The target is the DUF11 domain-containing protein from Limimaricola cinnabarinus.

Target sequence: MGTSEGTANEGFPGDRLSYRIEVINAGTEPVTDIAIFDRTPPYTALDAAPANPVALATGVTCNVATPAPAGYSGPLNWTCTGALSPGDHGSVVFVVEIVP

Starting antibody Fv, numbered sequentially along each chain: VH: QVQLQQSGPGLVKPSQTLSLTCGISGDSISNTGAIWNWLRQSPSRGLEWLGRTFYIIRWFNDYAVSMKSRITINPDTSRNQFSLQLNSVTPEDTAVYYCAREGIPDPNKGFDVIDVWGRGTLVTVSS VL: QSVLTQPPSASGTPGQRVTISCSGSSSNIGALGANWYQQVPGKPPKLLIYYRDYRPSGVSDRFSGSKSGTSASLAISGLQSEDEADYYCEAEDFSIGGFVFGGGTKLTVL

Here is the predicted structure of the unmutated complex.
Amino acid sequence: MGTSEGTANEGFPGDRLSYRIEVINAGTEPVTDIAIFDRTPPYTALDAAPANPVALATGVTCNVATPAPAGYSGPLNWTCTGALSPGDHGSVVFVVEIVP
Amino acid sequence: QVQLQQSGPGLVKPSQTLSLTCGISGDSISNTGAIWNWLRQSPSRGLEWLGRTFYIIRWFNDYAVSMKSRITINPDTSRNQFSLQLNSVTPEDTAVYYCAREGIPDPNKGFDVIDVWGRGTLVTVSS
Amino acid sequence: QSVLTQPPSASGTPGQRVTISCSGSSSNIGALGANWYQQVPGKPPKLLIYYRDYRPSGVSDRFSGSKSGTSASLAISGLQSEDEADYYCEAEDFSIGGFVFGGGTKLTVL
Repeated sequence: MGTSEGTANEGFPGDRLSYRIEVINAGTEPVTDIAIFDRTPPYTALDAAPANPVALATGVTCNVATPAPAGYSGPLNWTCTGALSPGDHGSVVFVVEIVP
Repeated sequence: QVQLQQSGPGLVKPSQTLSLTCGISGDSISNTGAIWNWLRQSPSRGLEWLGRTFYIIRWFNDYAVSMKSRITINPDTSRNQFSLQLNSVTPEDTAVYYCAREGIPDPNKGFDVIDVWGRGTLVTVSS
Repeated sequence: QSVLTQPPSASGTPGQRVTISCSGSSSNIGALGANWYQQVPGKPPKLLIYYRDYRPSGVSDRFSGSKSGTSASLAISGLQSEDEADYYCEAEDFSIGGFVFGGGTKLTVL
């Protein structure tokens, strides 16, 4: 099972950055019970609630632990149902604004 | 500067396969920061996203749900180009077809968006 | 029918400000905002605005974007005759894992 973290660039207050977390099944068997963990970076807060639910891949749906509204800073969790097929992939996204 | 050069026949008969090719200059098809898309535009349906191909640890494809049964998008790394094949076409597939790059227009503002478009190729499906 | 809803037409006079609306949902505009494209007849779309309000290099600051909830708006100030074109909104839609477009707005400069 593969996961990836989004990338962050150094920026100025008020700038926004998107973080795309790519999940890839590089194995030969379906993967179930996928959970995706991240957090807002230091000096950032969510610019908007992340999309919820997310169609991660065919037959795989992810939900964000609530609440994660605009202005939130801290841990982010997606819990997914269904099975990610071998060789398939999907992503979740969150957007932050840089604060002082 | 990234530029996209489309080629392929403009007339296709019903039930046959539509095939188009998009050449890339100013970027590499294997650039992991880029995603290579096909779209189309018709008066009746407007702009429609068809699918994309991109490389991370291997090549992946995403296709619009409505197109999954008929569409194939293939990269060709040796020629720095990617193709569209759409099987079993009908007159409803008549449209201007575009290839497009999805990427980050400003490296300091990390948002992917379709930012470079090919010139478009009118494909007419008719007997 | 388009997933994102735009008015089919808009008009304005030179020097004025015009706005074009785009209605979506929490699965698309509500999440990542809208992208906006200008299309002059006979040419491919050209990116004007991305992620609700960012302007790529080379796009005039007369173009601005905004988002309120699940709706987006494109504003064109100091309207000029060359602004006469079709305008499309677009967004990533997480309920289908792809991109969705508005039906387009034909802007006429009177």

All structures and binding outcomes here are computed, not measured.

VL Gly97, in CDR-L3, has no steady target contact. Is mutating Gly97 to Lys predicted to strengthen or weaken the complex? It strengthens it, and the mutation is carried forward. The lysine lies against target Leu56 and His89 and hydrogen bonds to their backbone. Its long, amine-tipped side chain probably bridges a gap that glycine leaves open.

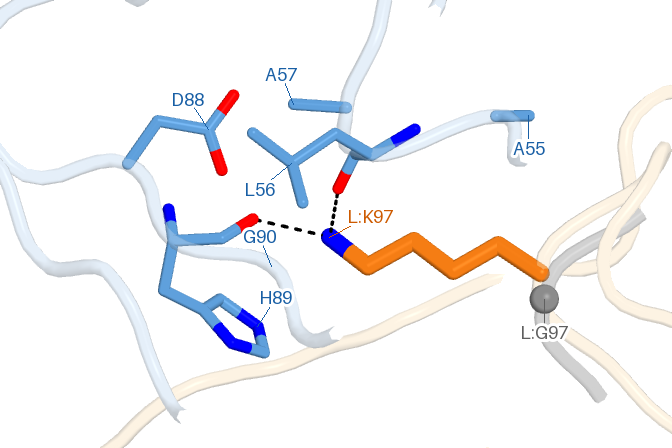
VL Gly97 to Lys near target Leu56 and His89, with the old side chain gray, the new one orange and target residues blue. These views use one predicted model apiece and draw its polar contacts as dashes; a bond that most other predictions lack is treated as absent in the text.

VH Lys109, in CDR-H3, has no lasting hold on the target. Does Lys109 to His hurt predicted binding? No, it is essentially unchanged, so lysine stays. Histidine finds no partner either, which may explain the indifference.

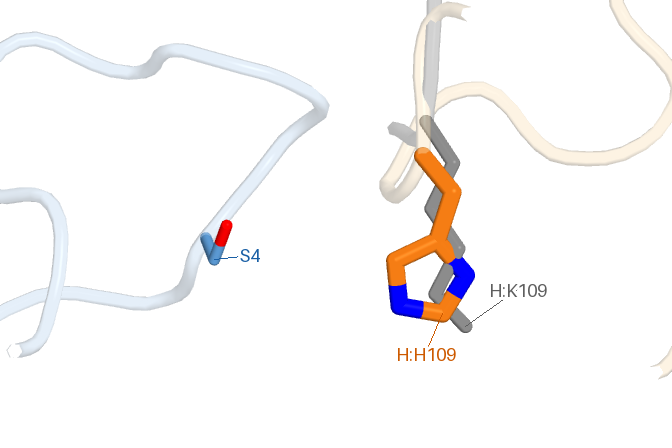
VH Lys109 to His, with target Ser4.

VH Phe60 in CDR-H2 rests on target Ile24 and His89, and VL Leu32 in CDR-L1 on target Val93. VL Phe94 in CDR-L3 covers target Ala51, Val54 and Val93 and bonds backbone to backbone with Ala55. What is the predicted verdict on Phe60 to Ile, Leu32 to Tyr and Phe94 to Val together? Highly detrimental. The pose shifts, VH Ile60 loses target Ile24, and VL Val94 loses target Val54 and Val93, while VL Tyr32 keeps its contact. Uncovering the hydrophobic valines may be costly, but no mutation is isolated.

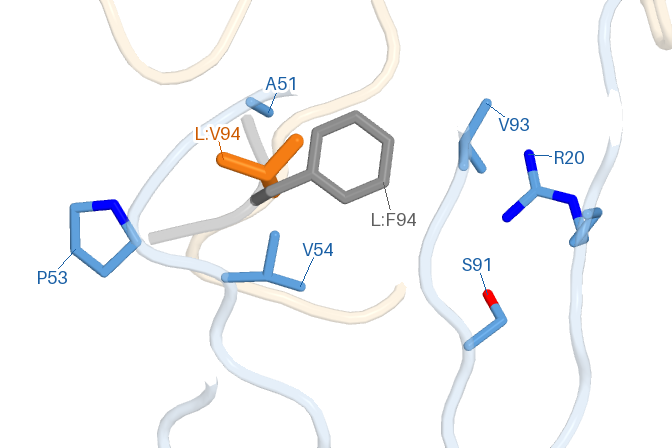
VL Phe94 to Val near target Ala51, Val54 and Val93.

VL Ser95, in CDR-L3, grazes target Pro53 and Ala55. Is the Ser95 to Asp variant expected to bind worse? Yes, worse. Aspartate grazes the same residues, so the contacts do not explain the loss, though a charge may be unwelcome beside these nonpolar side chains.

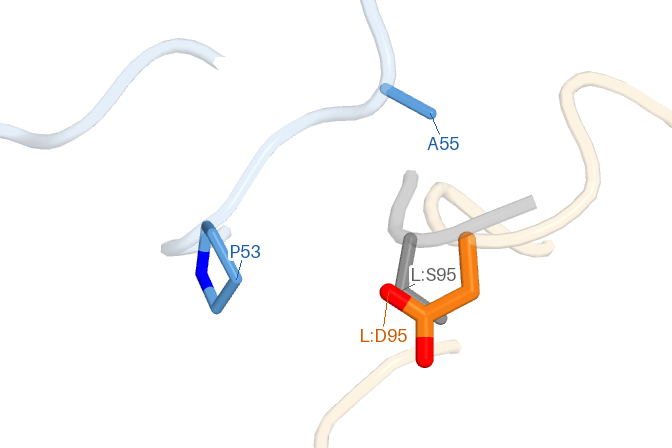
VL Ser95 to Asp beside target Pro53 and Ala55.

Consider VL Ala31 to Ile, Tyr54 to Ile and Glu92 to Leu. Ala31 sits on target Ala51, Tyr54 in CDR-L2 brushes target Arg16, and Glu92 in CDR-L3 forms a salt bridge with target Arg20. Does this trial raise, lower or preserve predicted binding? It lowers it sharply. Both isoleucines contact the old partners, but Leu92 touches nothing steadily and the pose moves. The lost salt bridge is a plausible contributor, although VH Asp112 now pairs with target Arg20.

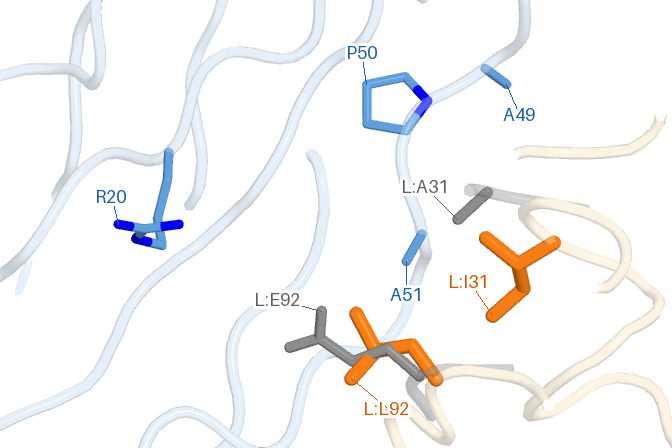
VL Ala31 to Ile and Glu92 to Leu near target Ala51 and Arg20.

In CDR-L1, VL Ser26 skims target Ala51 and Asn52, VL Ser27 target Ala51, and VL Gly30 target Ala48 and Ala49. Assume Ser26 to Gly, Ser27 to Tyr and Gly30 to Thr are introduced. Is binding predicted to drop? Yes, steeply. The complex cannot be modelled reliably, leaving the new contacts unknown. Bulkier residues might crowd the target loop or reshape CDR-L1.

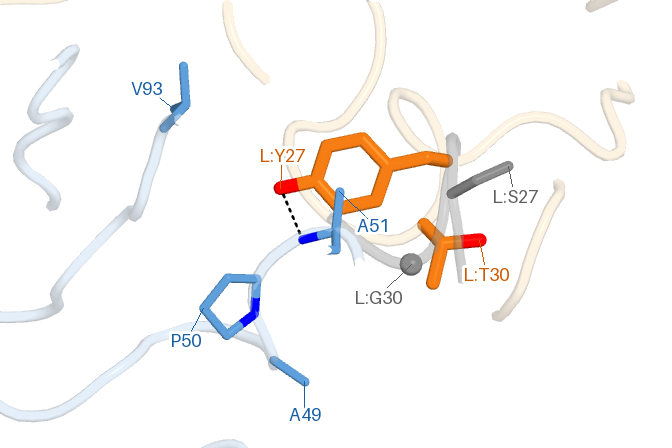
VL Ser27 to Tyr and Gly30 to Thr near target Ala49, Pro50 and Ala51.

VL Lys97 lies against target Leu56 and His89 and bonds to their backbone. Does Lys97 to Asn strengthen or weaken the modelled complex? It weakens it greatly. Asparagine only grazes target Ala55 and Leu56. Although it can donate hydrogen bonds, it seems too short to make these.

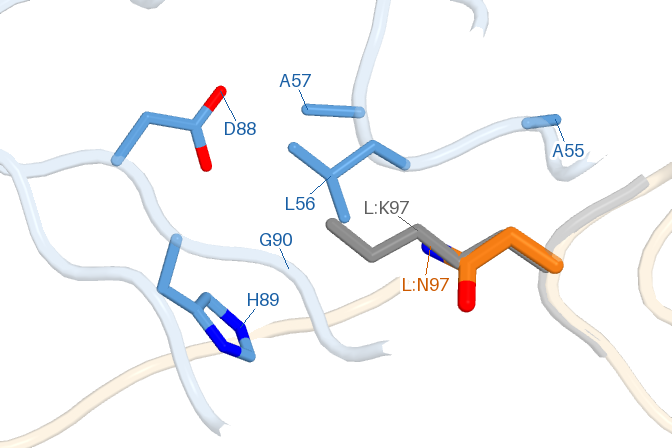
VL Lys97 to Asn near target Ala55, Leu56 and His89.

VL Gly30 skims target Ala48 and Ala49, VL Leu32 rests on target Val93, and VL Lys97 holds target Leu56 and His89. Do Gly30 to Leu, Leu32 to Tyr and Lys97 to Ser hurt predicted binding? Yes, badly. No trustworthy pose emerges. Shortening Lys97 is a likely factor given the asparagine result, but the larger CDR-L1 residues may also matter.

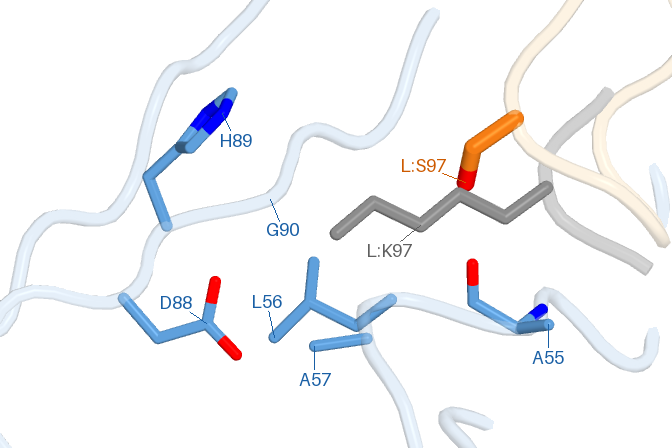
VL Lys97 to Ser near target Leu56 and His89.

In CDR-H3, VH Lys109 has no steady partner, while VH Phe111 covers target Arg16, Ser18 and Val95. VL Tyr51 in CDR-L2 contacts target Arg16 and Val95 and hydrogen bonds to Asp47. What is the computed verdict on Lys109 to Asn, Phe111 to Val and Tyr51 to Arg? Detrimental. Asn109 stays unengaged, Val111 just reaches target Ser18, and Arg51 makes only a backbone hydrogen bond with target Arg16. Removing both rings from this patch probably accounts for the loss.

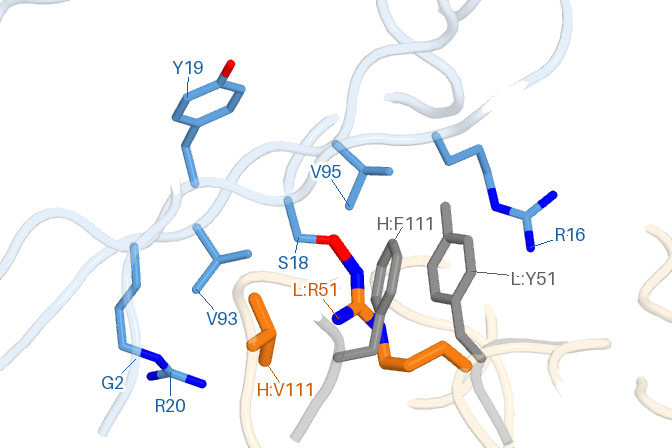
VH Phe111 to Val and VL Tyr51 to Arg near target Arg16, Ser18 and Val95.

VH Phe60 rests on target Ile24 and His89, VH Asn108 in CDR-H3 has no steady contact, and VL Gly30 skims target Ala48 and Ala49. Is a variant with Phe60 to Asn, Asn108 to Arg and Gly30 to Ala expected to bind worse? No, better, and it becomes the best design so far. Asn60 keeps target His89, Arg108 brushes target Leu17, and Ala30 brushes target Ala48. VH Lys109 gains a backbone-to-backbone bond with target Ser18, and VH Phe111 reaches target Leu17. A better-seated CDR-H3 may be responsible, though the credit cannot be divided.

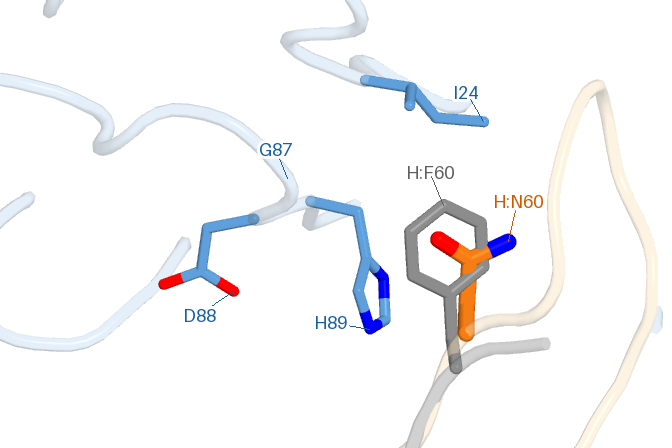
VH Phe60 to Asn near target Ile24 and His89.

Consider VH Phe54 to Tyr, in CDR-H2, where the ring leans on target His89. Does it raise, lower or preserve predicted binding? It lowers it. Tyrosine keeps the contact and adds a hydrogen bond to that histidine, so the contacts do not explain the result. Perhaps the bond fails to repay the cost of stripping water from the hydroxyl.

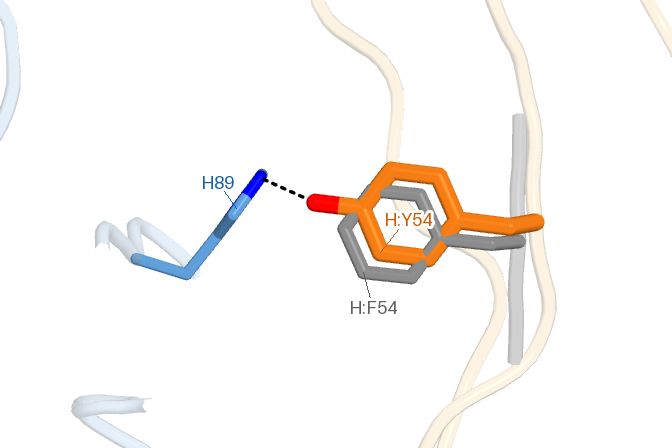
VH Phe54 to Tyr beside target His89.

VH Phe111 covers target Arg16, Leu17, Ser18 and Val95. In CDR-L2, VL Arg52 pairs with target Asp47 while lying against the like-charged Arg16, and VL Asp53 pairs with target Arg16. Assume Phe111 to Tyr, Arg52 to Ile and Asp53 to Ile are introduced. Is binding predicted to drop? Yes, by a wide margin. Tyr111 retains only target Ser18, and the isoleucines cannot form salt bridges. VH Lys109 and Asp112 also lose their bonds to target Ser18 and Arg20. Both lost charge pairing and poorer packing probably contribute.

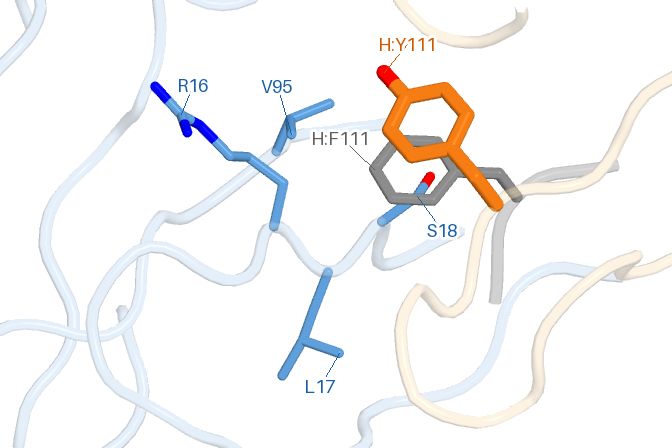
VH Phe111 to Tyr near target Arg16, Leu17, Ser18 and Val95.

VH Arg108 only brushes target Leu17. Does Arg108 to Lys strengthen or weaken the predicted complex? It weakens it. Lysine makes no steady contact, and the bonds from VH Lys109 to target Ser18 and VH Asp112 to target Arg20 disappear. Arginine may help position CDR-H3 in a way that positive charge alone does not.

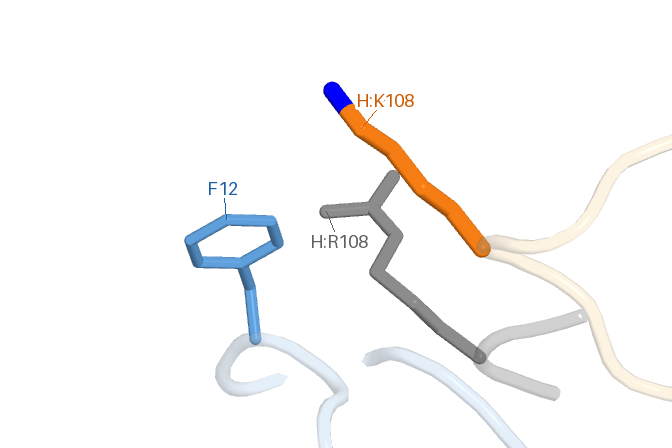
VH Arg108 to Lys with target Phe12, the old binder laid onto the new pose.

VH Ile35, in CDR-H1, has no regular contact with the target. Does Ile35 to Lys hurt computed binding? No, it stays about level, and the mutation is not kept. Lysine forms a salt bridge with target Glu22 but sits near target Arg20, so attraction and repulsion may cancel.

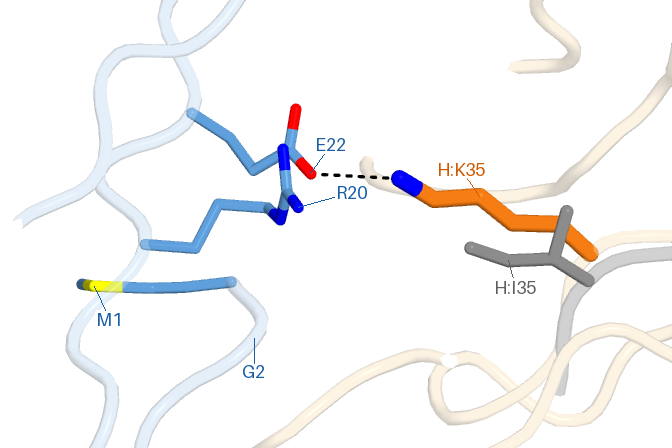
VH Ile35 to Lys near target Arg20 and Glu22.

VH Ile35 and VL Gly98, in CDR-L3, lack steady contacts, while VL Arg52 pairs with target Asp47 and presses on target Arg16. What is the predicted verdict on Ile35 to Lys, Arg52 to Lys and Gly98 to Ala? Beneficial, and all three are carried forward. Lys35 again pairs with target Glu22, Lys52 keeps the salt bridge without pressing on target Arg16, and Ala98 stays unengaged. Since Lys35 alone is neutral, the gain presumably needs a VL mutation, perhaps through less crowding of positive charges or a stiffer CDR-L3.

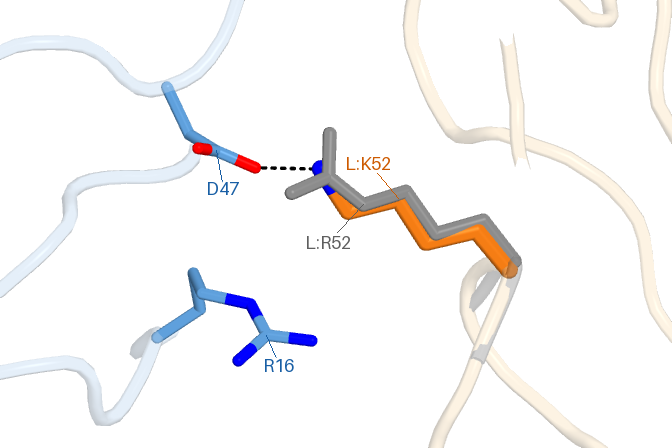
VL Arg52 to Lys near target Arg16 and Asp47.

VH Arg58, in CDR-H2, lies across target Ile24, Ala26 and Gly87 and hydrogen bonds to the Gly87 backbone. Is the Arg58 to Lys variant expected to bind worse? No, about equally, so arginine stays. Lysine loses target Ala26 but keeps the rest, suggesting that either long hydrogen-bond donor serves.

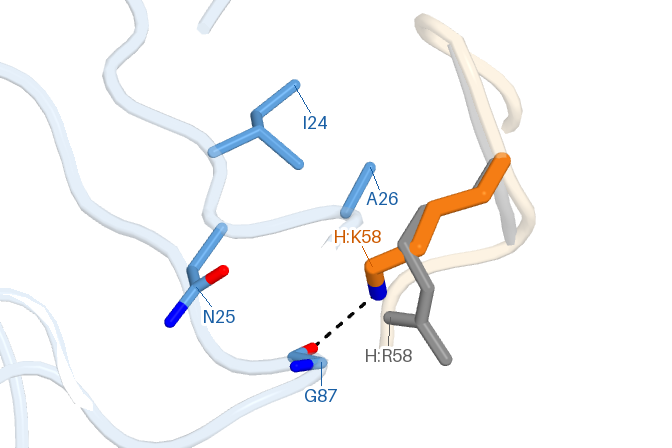
VH Arg58 to Lys near target Ile24, Ala26 and Gly87.

Consider VH Ile104 to Arg, Gly110 to Leu and Phe111 to Ala, all in CDR-H3. Ile104 has no steady contact, Gly110 grazes target Ser18, and Phe111 spans target Arg16 to Ser18 and Val95. Does this trial raise, lower or preserve predicted binding? It lowers it. Leu110 gains target Gly6, Thr7 and Leu17 and a backbone bond with Ser18, but Arg104 and Ala111 make only glancing contact. VH Lys109 and Asp112 lose their partners. The leucine apparently cannot offset these losses.

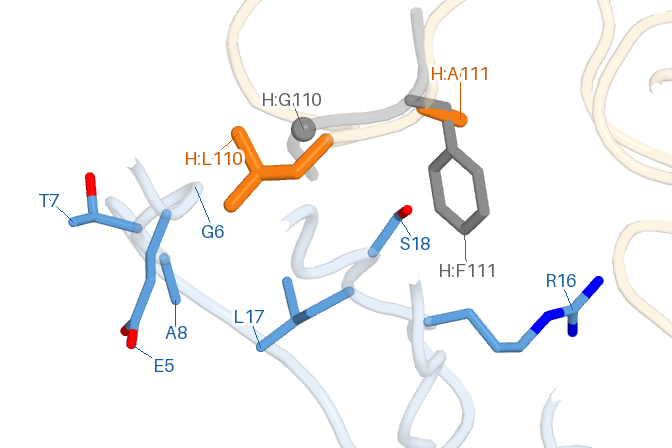
VH Gly110 to Leu and Phe111 to Ala near target Gly6, Thr7, Arg16, Leu17 and Ser18.

VH Arg58 bonds to the target Gly87 backbone, VH Phe111 covers the patch around target Arg16 and Val95, and VL Tyr51 shares that patch and bonds to target Asp47. Assume Arg58 to Ile, Phe111 to Val and Tyr51 to Phe are introduced. Is binding predicted to drop? Yes, it falls. Ile58 and Phe51 preserve the packing but lose the hydrogen bonds, and Val111 only skims target Arg16 and Ser18. Any of these losses could contribute.

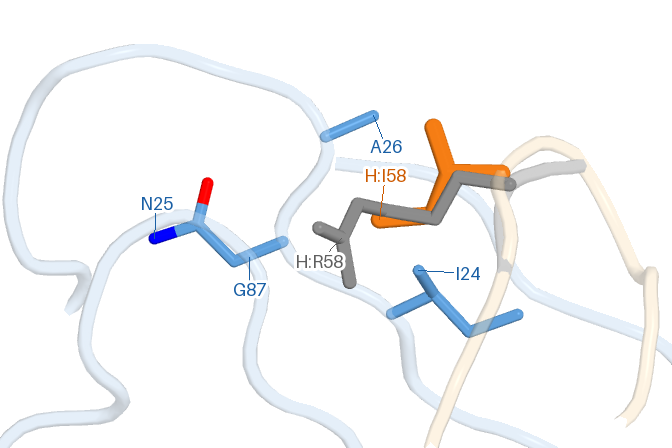
VH Arg58 to Ile near target Ile24, Ala26 and Gly87.

The best design overall carries VH Ile35 to Lys, Phe60 to Asn and Asn108 to Arg, with VL Gly30 to Ala, Arg52 to Lys, Gly97 to Lys and Gly98 to Ala. Its interface is modelled confidently, and it is predicted to bind far better than the start.

Final sequence: VH: QVQLQQSGPGLVKPSQTLSLTCGISGDSISNTGAKWNWLRQSPSRGLEWLGRTFYIIRWNNDYAVSMKSRITINPDTSRNQFSLQLNSVTPEDTAVYYCAREGIPDPRKGFDVIDVWGRGTLVTVSS VL: QSVLTQPPSASGTPGQRVTISCSGSSSNIAALGANWYQQVPGKPPKLLIYYKDYRPSGVSDRFSGSKSGTSASLAISGLQSEDEADYYCEAEDFSIKAFVFGGGTKLTVL

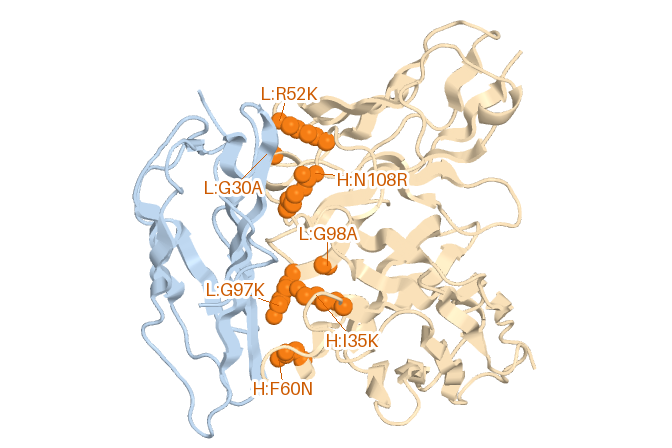
The whole final complex, with the target pale blue, the binder pale orange and side chains that differ from the start as orange spheres.

The predictions favor a long donor, lysine, at VL 97 to reach the backbone of target Leu56 and His89. They also favor arginine over lysine at VH 108, phenylalanine over tyrosine at VH 54, and either arginine or lysine at VH 58 beside target Gly87.

Evidence from combined mutations is less direct. It favors aromatic rings at VH Phe111 and VL Tyr51 over target Arg16 and Val95, and at VL Phe94 over target Val54 and Val93. It also favors complementary charges: VL Lys52 with target Asp47, VL Asp53 with target Arg16, and VL Glu92 and VH Asp112 with target Arg20.

The predictions argue against shortening VL Lys97, placing aspartate at VL 95 and, more tentatively, shrinking those rings, enlarging CDR-L1 residues beyond alanine at VL 30, or trading salt bridges for hydrophobic side chains.